Side-chain substitutions in a minibinder against UPF0125 protein DCE12_05220

The binder covers a mixed surface on UPF0125 protein DCE12_05220 from Pseudomonadota: strands bearing small and aliphatic side chains, the loops beside them, and an arginine-rich helix near the C-terminus. All structures and binding outcomes described here come from computation, and none has been measured.

Target sequence: MAQRRCTENASLLNVTVVYALPQELFQEALELCPGSRVRDALAQSGVLEAFPEIDVESVPLGIFSRRVELDTPLTEGDRVEIYRPLKLSPTDARRLRAERRRVSRPKA

Starting binder sequence: SNEEARLLALQALDNIEKVFASPKASPSRKERIIEANVILLNQLAMKNRGDPAVVAILEKLIARLKEAGDRPDFDALFTSVEQDFAALQ

The predicted pose of the binder on its target:
Amino acid sequence: MAQRRCTENASLLNVTVVYALPQELFQEALELCPGSRVRDALAQSGVLEAFPEIDVESVPLGIFSRRVELDTPLTEGDRVEIYRPLKLSPTDARRLRAERRRVSRPKA
Amino acid sequence: SNEEARLLALQALDNIEKVFASPKASPSRKERIIEANVILLNQLAMKNRGDPAVVAILEKLIARLKEAGDRPDFDALFTSVEQDFAALQ
């Protein structure tokens, strides 16, 4: 439930917030007042408490793989995506290739 | 770069494969890890939107992961990614 009650005439919006990590997915389903914006979904989801390194004012955001802003109005069924930097160290790349060869060579 | 995109795509497959290999992974965890790595692959495609060939490879991988559901053929998926990126060279 949002911290404030909606107006009496409003149906709640069903929205999801996601933050994808390589080995886990943060996902929180929310009910928000009509007229709510992306900023409101982020604030209500708990994602900022769970991941305090996220700078809400600058972090790239999307809805269904389309870039959006904090002020973007939400609609029913929206899935707000928080993007993180994509990085792969040379050491991880070398290890990944070595492990992939071991795992991916099954007897036919 | 094509090499960076290739390695990140392979990493996404490796992330998923590791969870599927775990004897304790629940069906729910398997579903979530596919979804997480699909989100990461979409982010990679957006970063590479100036290179339609790379985007096409990534979208193909995403579609195949969604079709595979709870039974990905990891050997086929890894091979497909490797072959598709090799063809760009």
């Amino acid at each position: 439930m949002a911290q404030r009650r909606c107006t009496e005439n409003a149906s709640l919006l069903n929205v999801t917030v996601v933050y994808a990590l390589p080995q886990e997915l943060f996902q929180e389903a929310l009910e928000l007042c009509p007229g709510s914006r992306v900023r409101d979904a982020l604030a209500q989801s708990g994602v900022l408490e769970a991941f305090p390194e996220i700078d809400v004012e600058s972090v790239p955001l999307g809805i269904f793989s389309r870039r959006v802003e904090l002020d973007t109005p939400l609609t029913e069924g929206d899935r707000v995506e928080i993007y993180r930097p994509l990085k792969l160290s040379p050491t991880d790349a070398r290890r990944l290739r070595a492990e992939r060869r071991r795992v991916s060579r099954p007897k036919a | 770069s094509n090499e960076e995109a290739r390695l990140l795509a392979l990493q996404a497959l490796d992330n998923i494969e590791k969870v599927f290999a775990s004897p304790k992974a629940s069906p729910s965890r398997k579903e979530r890890i596919i979804e997480a790595n699909v989100i990461l692959l979409n982010q990679l495609a957006m970063k590479n939107r100036g290179d339609p060939a790379v985007v096409a490879i990534l979208e193909k991988l995403i579609a195949r992961l969604k079709e595979a559901g709870d039974r990905p053929d990891f050997d086929a998926l890894f091979t497909s990614v490797e072959q598709d990126f090799a063809a760009l060279q």

The binder is a helical protein of 89 residues. Its helix 2 lies across the target's strands and loops, while helix 1 reaches the loop around target L88 and the helix that follows. Substitutions always refer to the binder. Each variant is built on the working design, the best one up to that point, and is compared with it.

A36Y replaces a helix 2 alanine that rests against target A20 and L25. As a result, much of the predicted affinity is lost, and the starting design stays in place. The variant has no reliable bound structure. The likely reason is space: a methyl group fits where the helix meets the strands, and a phenol ring would force them apart.

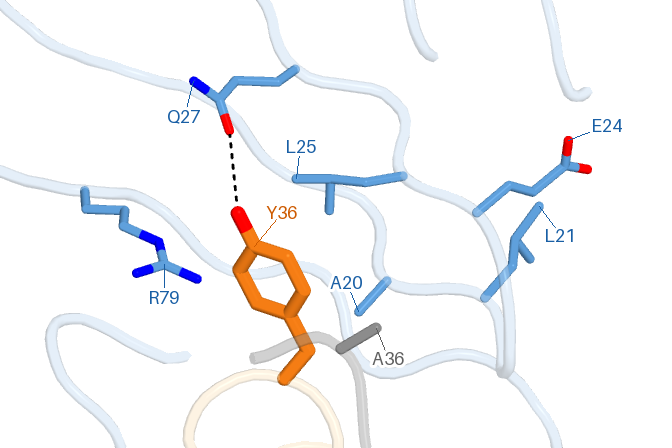
A36Y near target A20, L21, E24 and L25, with the old side chain in gray, the new one in orange and target residues in blue. In every panel, a dashed line is a polar contact in that particular model; some don't hold up in repeat predictions, and the text doesn't count them.

Q11E changes a helix 1 glutamine that lies against target L88. With this substitution, the target is predicted to be held more tightly, and the variant becomes the working design. E11 keeps the L88 contact and forms a salt bridge with target R84, so adding charge without changing shape plausibly suits this basic region. Elsewhere, binder N15 and R29 gain hydrogen bonds to target Q23, while binder E35 loses its salt bridge to target R79 and binder I39 leaves target V18.

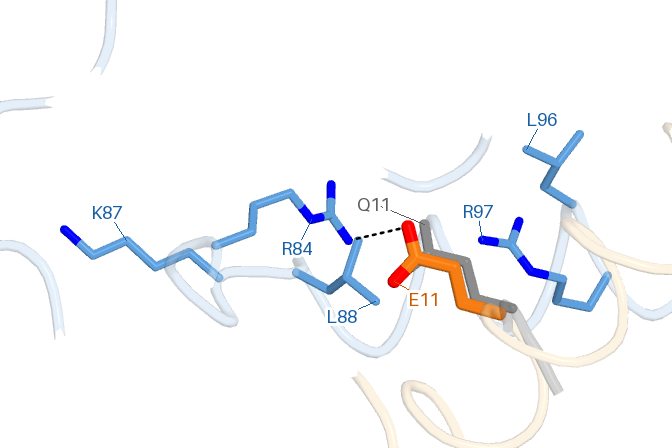
Q11E with target R84, K87, L88, L96 and R97.

L7T and Q43I come together. L7, in helix 1, touches target A93, and Q43, in helix 2, lies against target Y83 and L86. Predicted binding is far worse than that of the working design, and no dependable complex emerges. Both new residues branch at the beta carbon, which helices tolerate less well, and both shorten a side chain that meets the target. Either could be responsible.

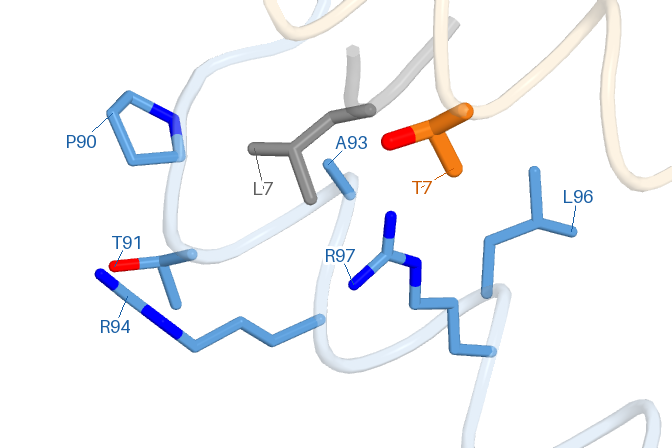
L7T beside target A93, R94, L96 and R97.

The next variant pairs R32E with Q43L, both in helix 2. R32 leans on target L25 and hydrogen-bonds to its backbone, while Q43 meets target Y83 and L86. Computed affinity falls steeply, and the binder cannot be placed with confidence. The pair reverses a charge and removes a polar amide, and this variant alone cannot separate the two effects.

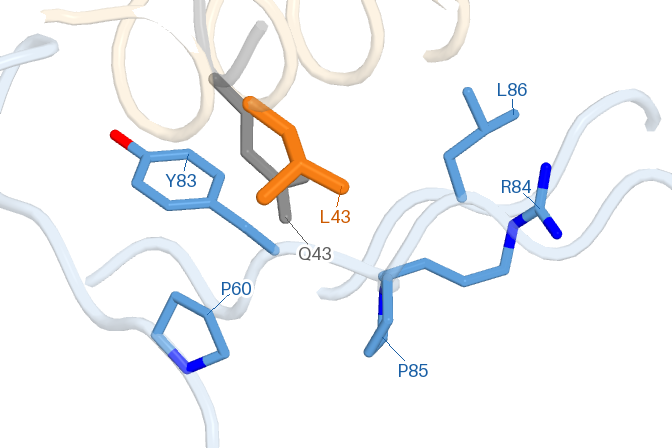
Q43L among target Y83, R84, P85 and L86.

F78D alters a helix 4 phenylalanine that has no lasting contact with the target in the working design. Should it be adopted, the target is expected to be held about equally tightly, so F78 stays. The aspartate finds no steady partner either, which suggests that the nearby target arginines are not placed to use it.

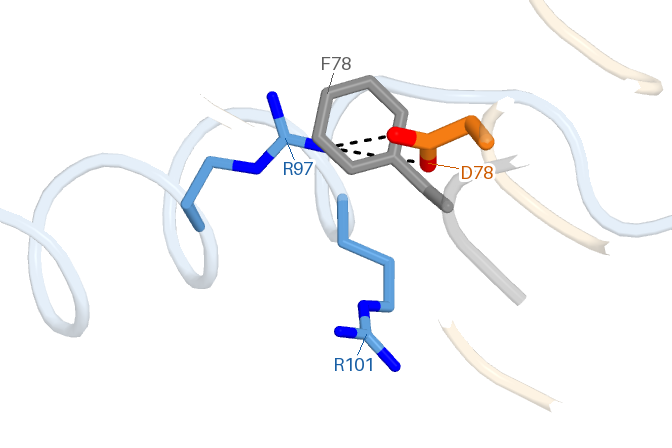
F78D with target R97 and R101.

D14Q removes a negative charge from helix 1, at a position with no consistent target contact. Modelled binding is worse than that of the working design. The glutamine only grazes target L96. Aspartate may supply a longer-range attraction to the target's arginine-rich helix, which such a light touch does not replace.

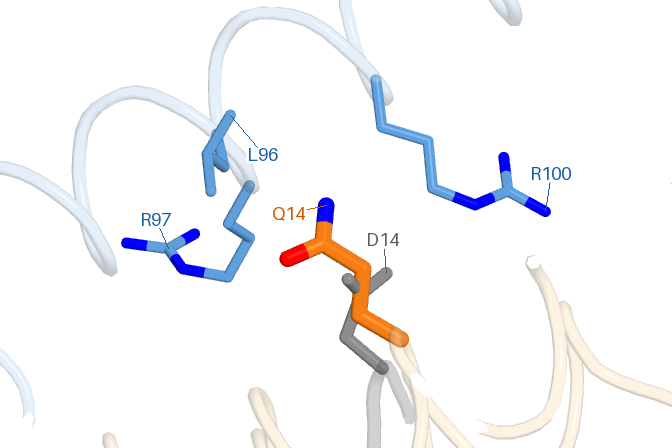
D14Q near target L96, R97 and R100.

R6E and K47Y are made together. R6, in helix 1, has no stable partner on the target, and K47, in helix 2, just brushes target L86. Predicted affinity is neither clearly gained nor lost, and neither substitution is kept. E6 remains unengaged, while Y47 settles against L86. The added contact brings no net benefit, although opposing effects of the two changes cannot be excluded.

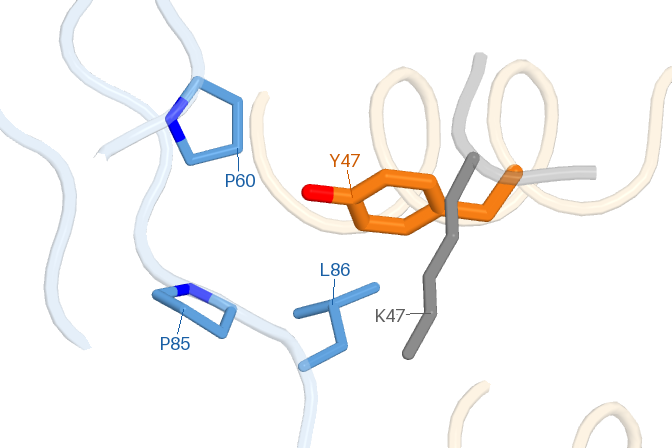
K47Y with target P60, P85 and L86.

R32H and N37Q change two helix 2 residues that hydrogen-bond to the target backbone: R32 at L25, whose side chain it also touches, and N37 at P22. With both in place, the target is predicted to be held far more weakly, and the model gives no trustworthy arrangement. Backbone partners have little freedom to move, so a shorter histidine or a longer glutamine could each miss its bond.

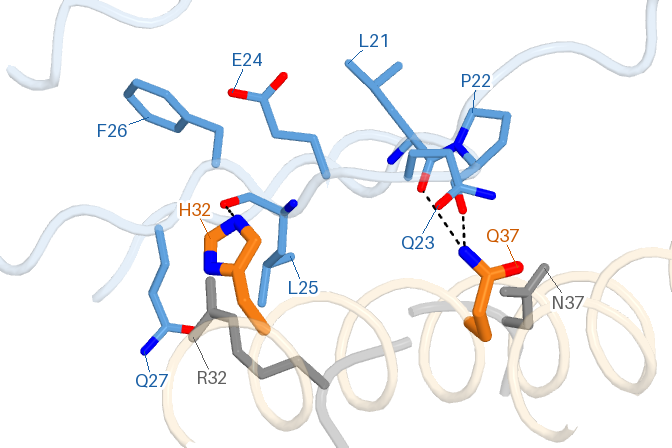
R32H and N37Q along target L21 through Q27.

Q43N shortens the glutamine that touches target Y83 and L86 by one methylene. Computed binding is worse than the working design's. N43 still meets Y83 but no longer reaches L86, and the return of the salt bridge between binder E35 and target R79 does not compensate. An amide alone appears insufficient here without the length of glutamine.

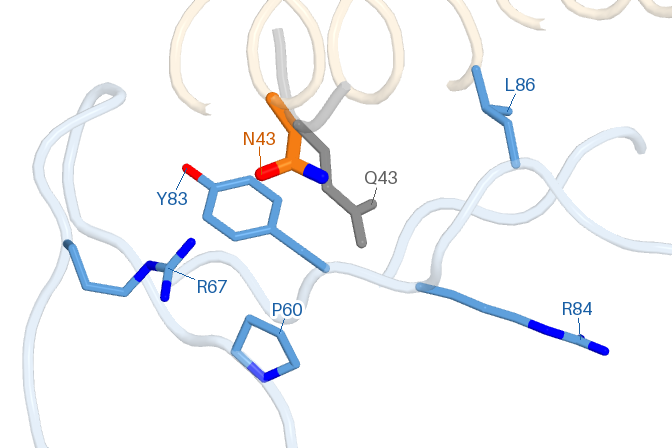
Q43N with target Y83, R84 and L86.

E82M replaces a helix 4 glutamate that makes no steady contact with the target. Predicted affinity is essentially unchanged, and E82 is retained. The methionine lies against target R105, close to the end of the chain, where a contact with a probably mobile tail may be worth little.

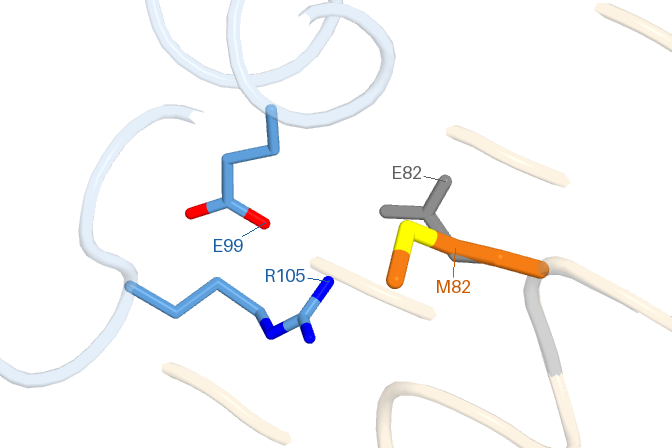
E82M with target E99 and R105, the old binder laid onto the new pose.

R32E is now made alone, removing the arginine that touches target L25 and bonds to its backbone. The target is expected to be held about as tightly as before, and the substitution is not kept. E32 still touches L25 but loses the bond. Binder R29 also loses a hydrogen bond to target Q23, and binder F78 meets target R100. The arginine's bond thus seems dispensable, which points to Q43L as the main problem in the earlier R32E and Q43L pair.

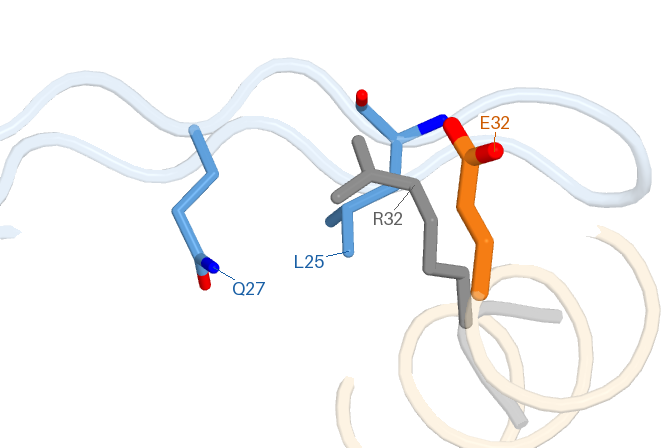
R32E beside target L25 and Q27.

A36L enlarges the alanine that sits against target L25. Predicted binding is far worse than that of the working design, with no credible bound structure. Leucine fares like tyrosine despite being aliphatic, which supports the inference that this position has too little room for a large side chain.

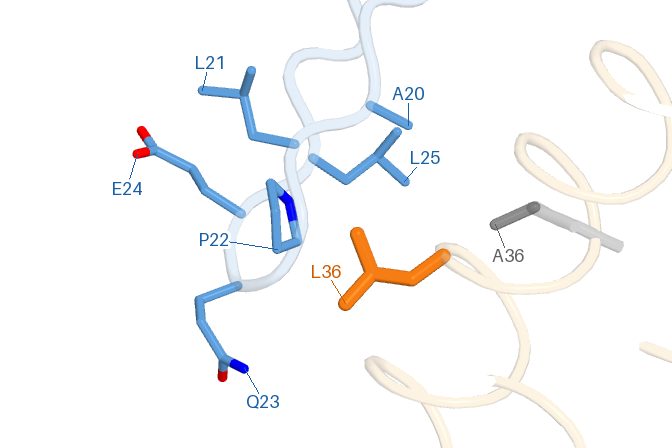
A36L facing target A20 through L25.

L40I swaps a helix 2 leucine, in contact with target A20, L21 and P22, for its isomer. As a result, predicted affinity is gained, and this becomes the working design. I40 keeps L21 and P22 but gives up A20, while its binder neighbor I39 regains target V18. Moving the branch point may let the helix seat better on the strand, although the contacts alone do not establish this.

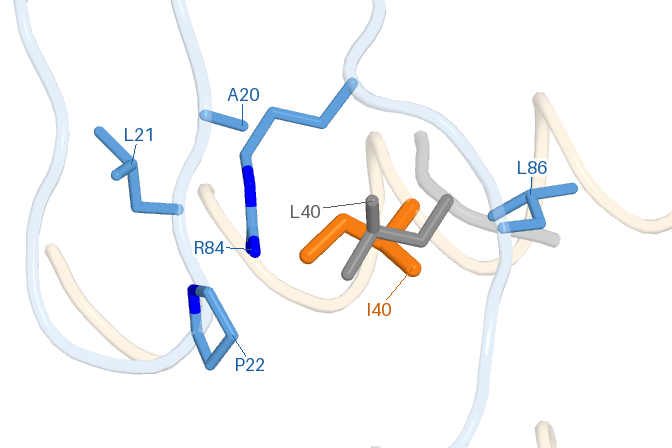
L40I with target A20, L21, P22, R84 and L86.

N42K replaces a helix 2 asparagine in light contact with target S65. Should it be adopted, the target is predicted to be held more weakly, so N42 stays. The lysine has no steady partner, although binder L8 picks up target K87 elsewhere. A positive charge is plausibly unwelcome beside a loop that carries target R66 and R67.

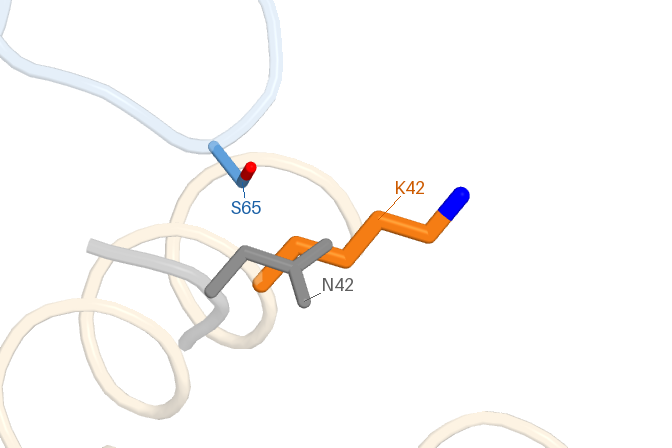
N42K next to target S65.

K47W puts tryptophan in place of the lysine that skims target L86. Modelled binding is worse than that of the working design. The ring makes only a glancing contact with target R67, and binder I33 loses target E24. Unlike the earlier tyrosine, it does not settle on L86, perhaps because it is too bulky for that spot.

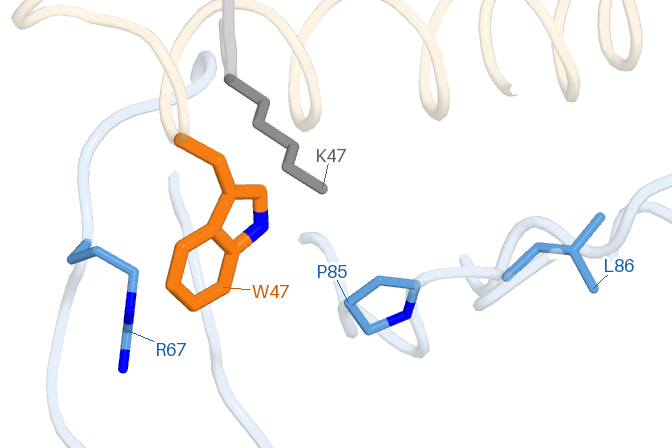
K47W with target R67, P85 and L86.

Q43K changes the glutamine that, in the present working design, lies against target Y83 and L86 and hydrogen-bonds to the backbone of target R84. A large loss of affinity is predicted, and no reliable complex forms in the model. Lysine has ample length, but it probably cannot reproduce the amide's bonding, and it brings positive charge into a basic neighborhood.

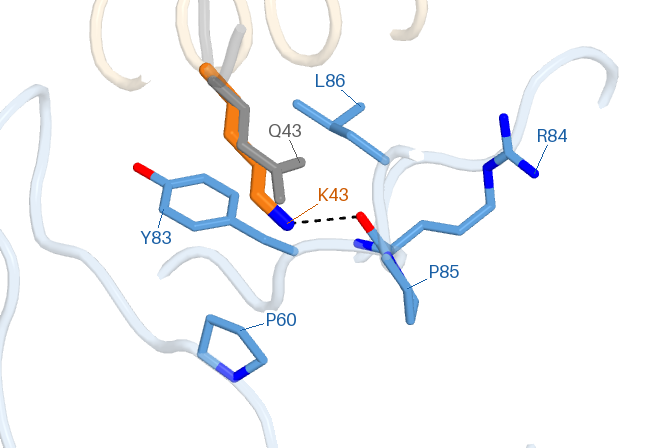
Q43K among target Y83, R84, P85 and L86.

N15R replaces a helix 1 asparagine that touches target P22 and has a backbone hydrogen bond with target Q23. With arginine here, the target is expected to be held more weakly. R15 touches both residues but loses the bond. Helix 2 also changes its grip: binder R29 loses a bond to Q23, I33 and I40 lose target E24 and L21, and I39 and N42 gain target Y83 and S65. The larger side chain may shift the binder's seating on this loop.

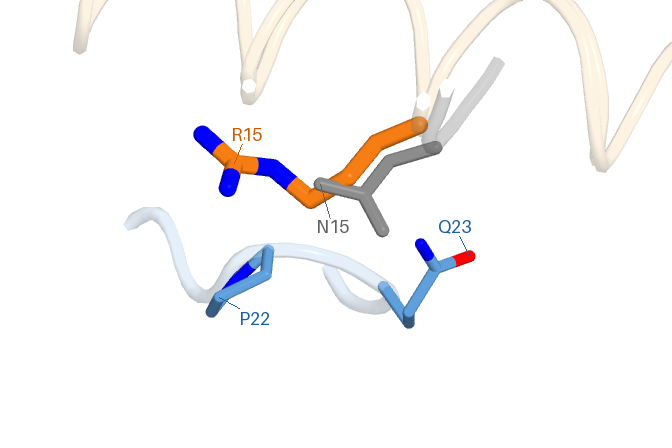
N15R against target P22 and Q23.

I33V and K47E lie toward opposite ends of helix 2. I33 touches target Q23 and E24, and K47 only brushes target L86. Predicted binding is better than that of the working design, and both substitutions are carried forward. V33 keeps Q23 alone, and E47 rests on L86. Binder R29 loses a bond to Q23, and binder I40 draws away from target L21 and P22. These contacts do not readily explain the gain. Charge reversal near a basic surface may help, but neither substitution is tested alone.

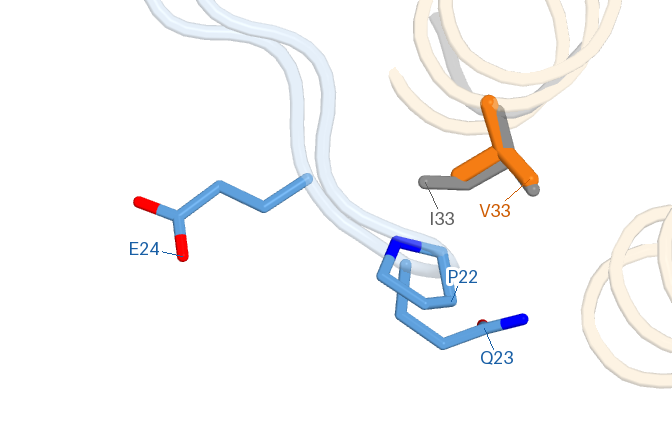
I33V beside target P22, Q23 and E24.

Q43V replaces the glutamine that contacts target Y83 and L86 and bonds to the backbone of target R84. Computed affinity drops sharply, and Q43 stays. Valine still touches Y83 and L86, but its side chain cannot form the hydrogen bond. Binder L7 also loses target A93, and binder I39 loses target V18 and R79. Nonpolar contact at this position appears not to be enough.

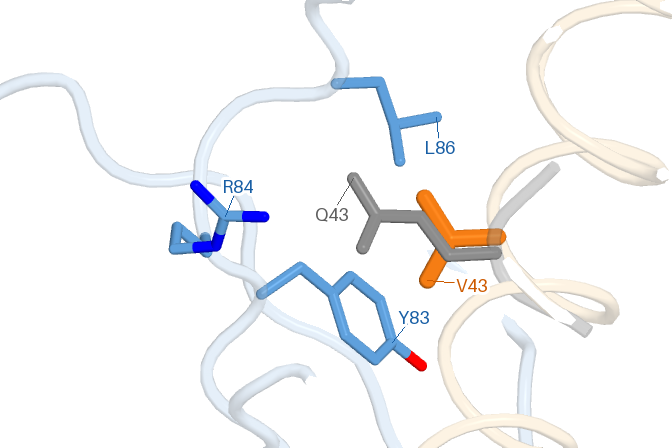
Q43V with target Y83, R84 and L86.

The best design overall carries Q11E, I33V, L40I and K47E. It is predicted to bind far better than the starting design, and its interface is modelled with confidence.

Final binder sequence: SNEEARLLALEALDNIEKVFASPKASPSRKERVIEANVIILNQLAMENRGDPAVVAILEKLIARLKEAGDRPDFDALFTSVEQDFAALQ

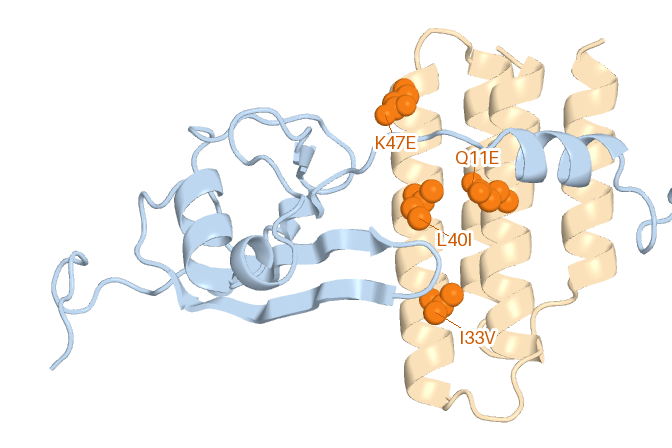
The final complex, with the target in pale blue, the binder in pale orange and side chains that differ from the start as orange spheres.

The predictions favor a close-fitting helix 2 as the center of the interface. Position 36 needs a small side chain, such as alanine, against target A20 and L25. Position 43 needs glutamine, whose length and amide let it touch target Y83 and L86 while bonding to the R84 backbone; every variant that replaces it is predicted to bind worse. Around these, binder I39 covers target V18 and A20, L44 meets L86, M46 meets R66, R67 and Y83, and E35 pairs with R79. Isoleucine is preferred to leucine at 40, although it has no steady target contact in the final model. Compact residues suit the target's P22 and Q23 loop, which meets binder N15, V33 and N37, though the evidence for the last two comes only from paired changes.

On helix 1, the predictions favor acidic side chains toward the target's basic surface, alongside L7 and L8 on target L88. In the final model, binder E3 pairs with target R97 and D14 with R95. E11 lies on target L88 and L96, near the like-charged D92 and without its earlier R84 salt bridge, so its benefit may reflect overall charge more than one fixed pairing. Glutamate also suits position 47, at least together with V33, while changes at 32, 78 and 82 can be made with little predicted effect. The things to avoid are bulk at 36, any of the tested replacements for Q43, tryptophan at 47, loss of the acid at 14, and long, positively charged side chains at 15 or 42.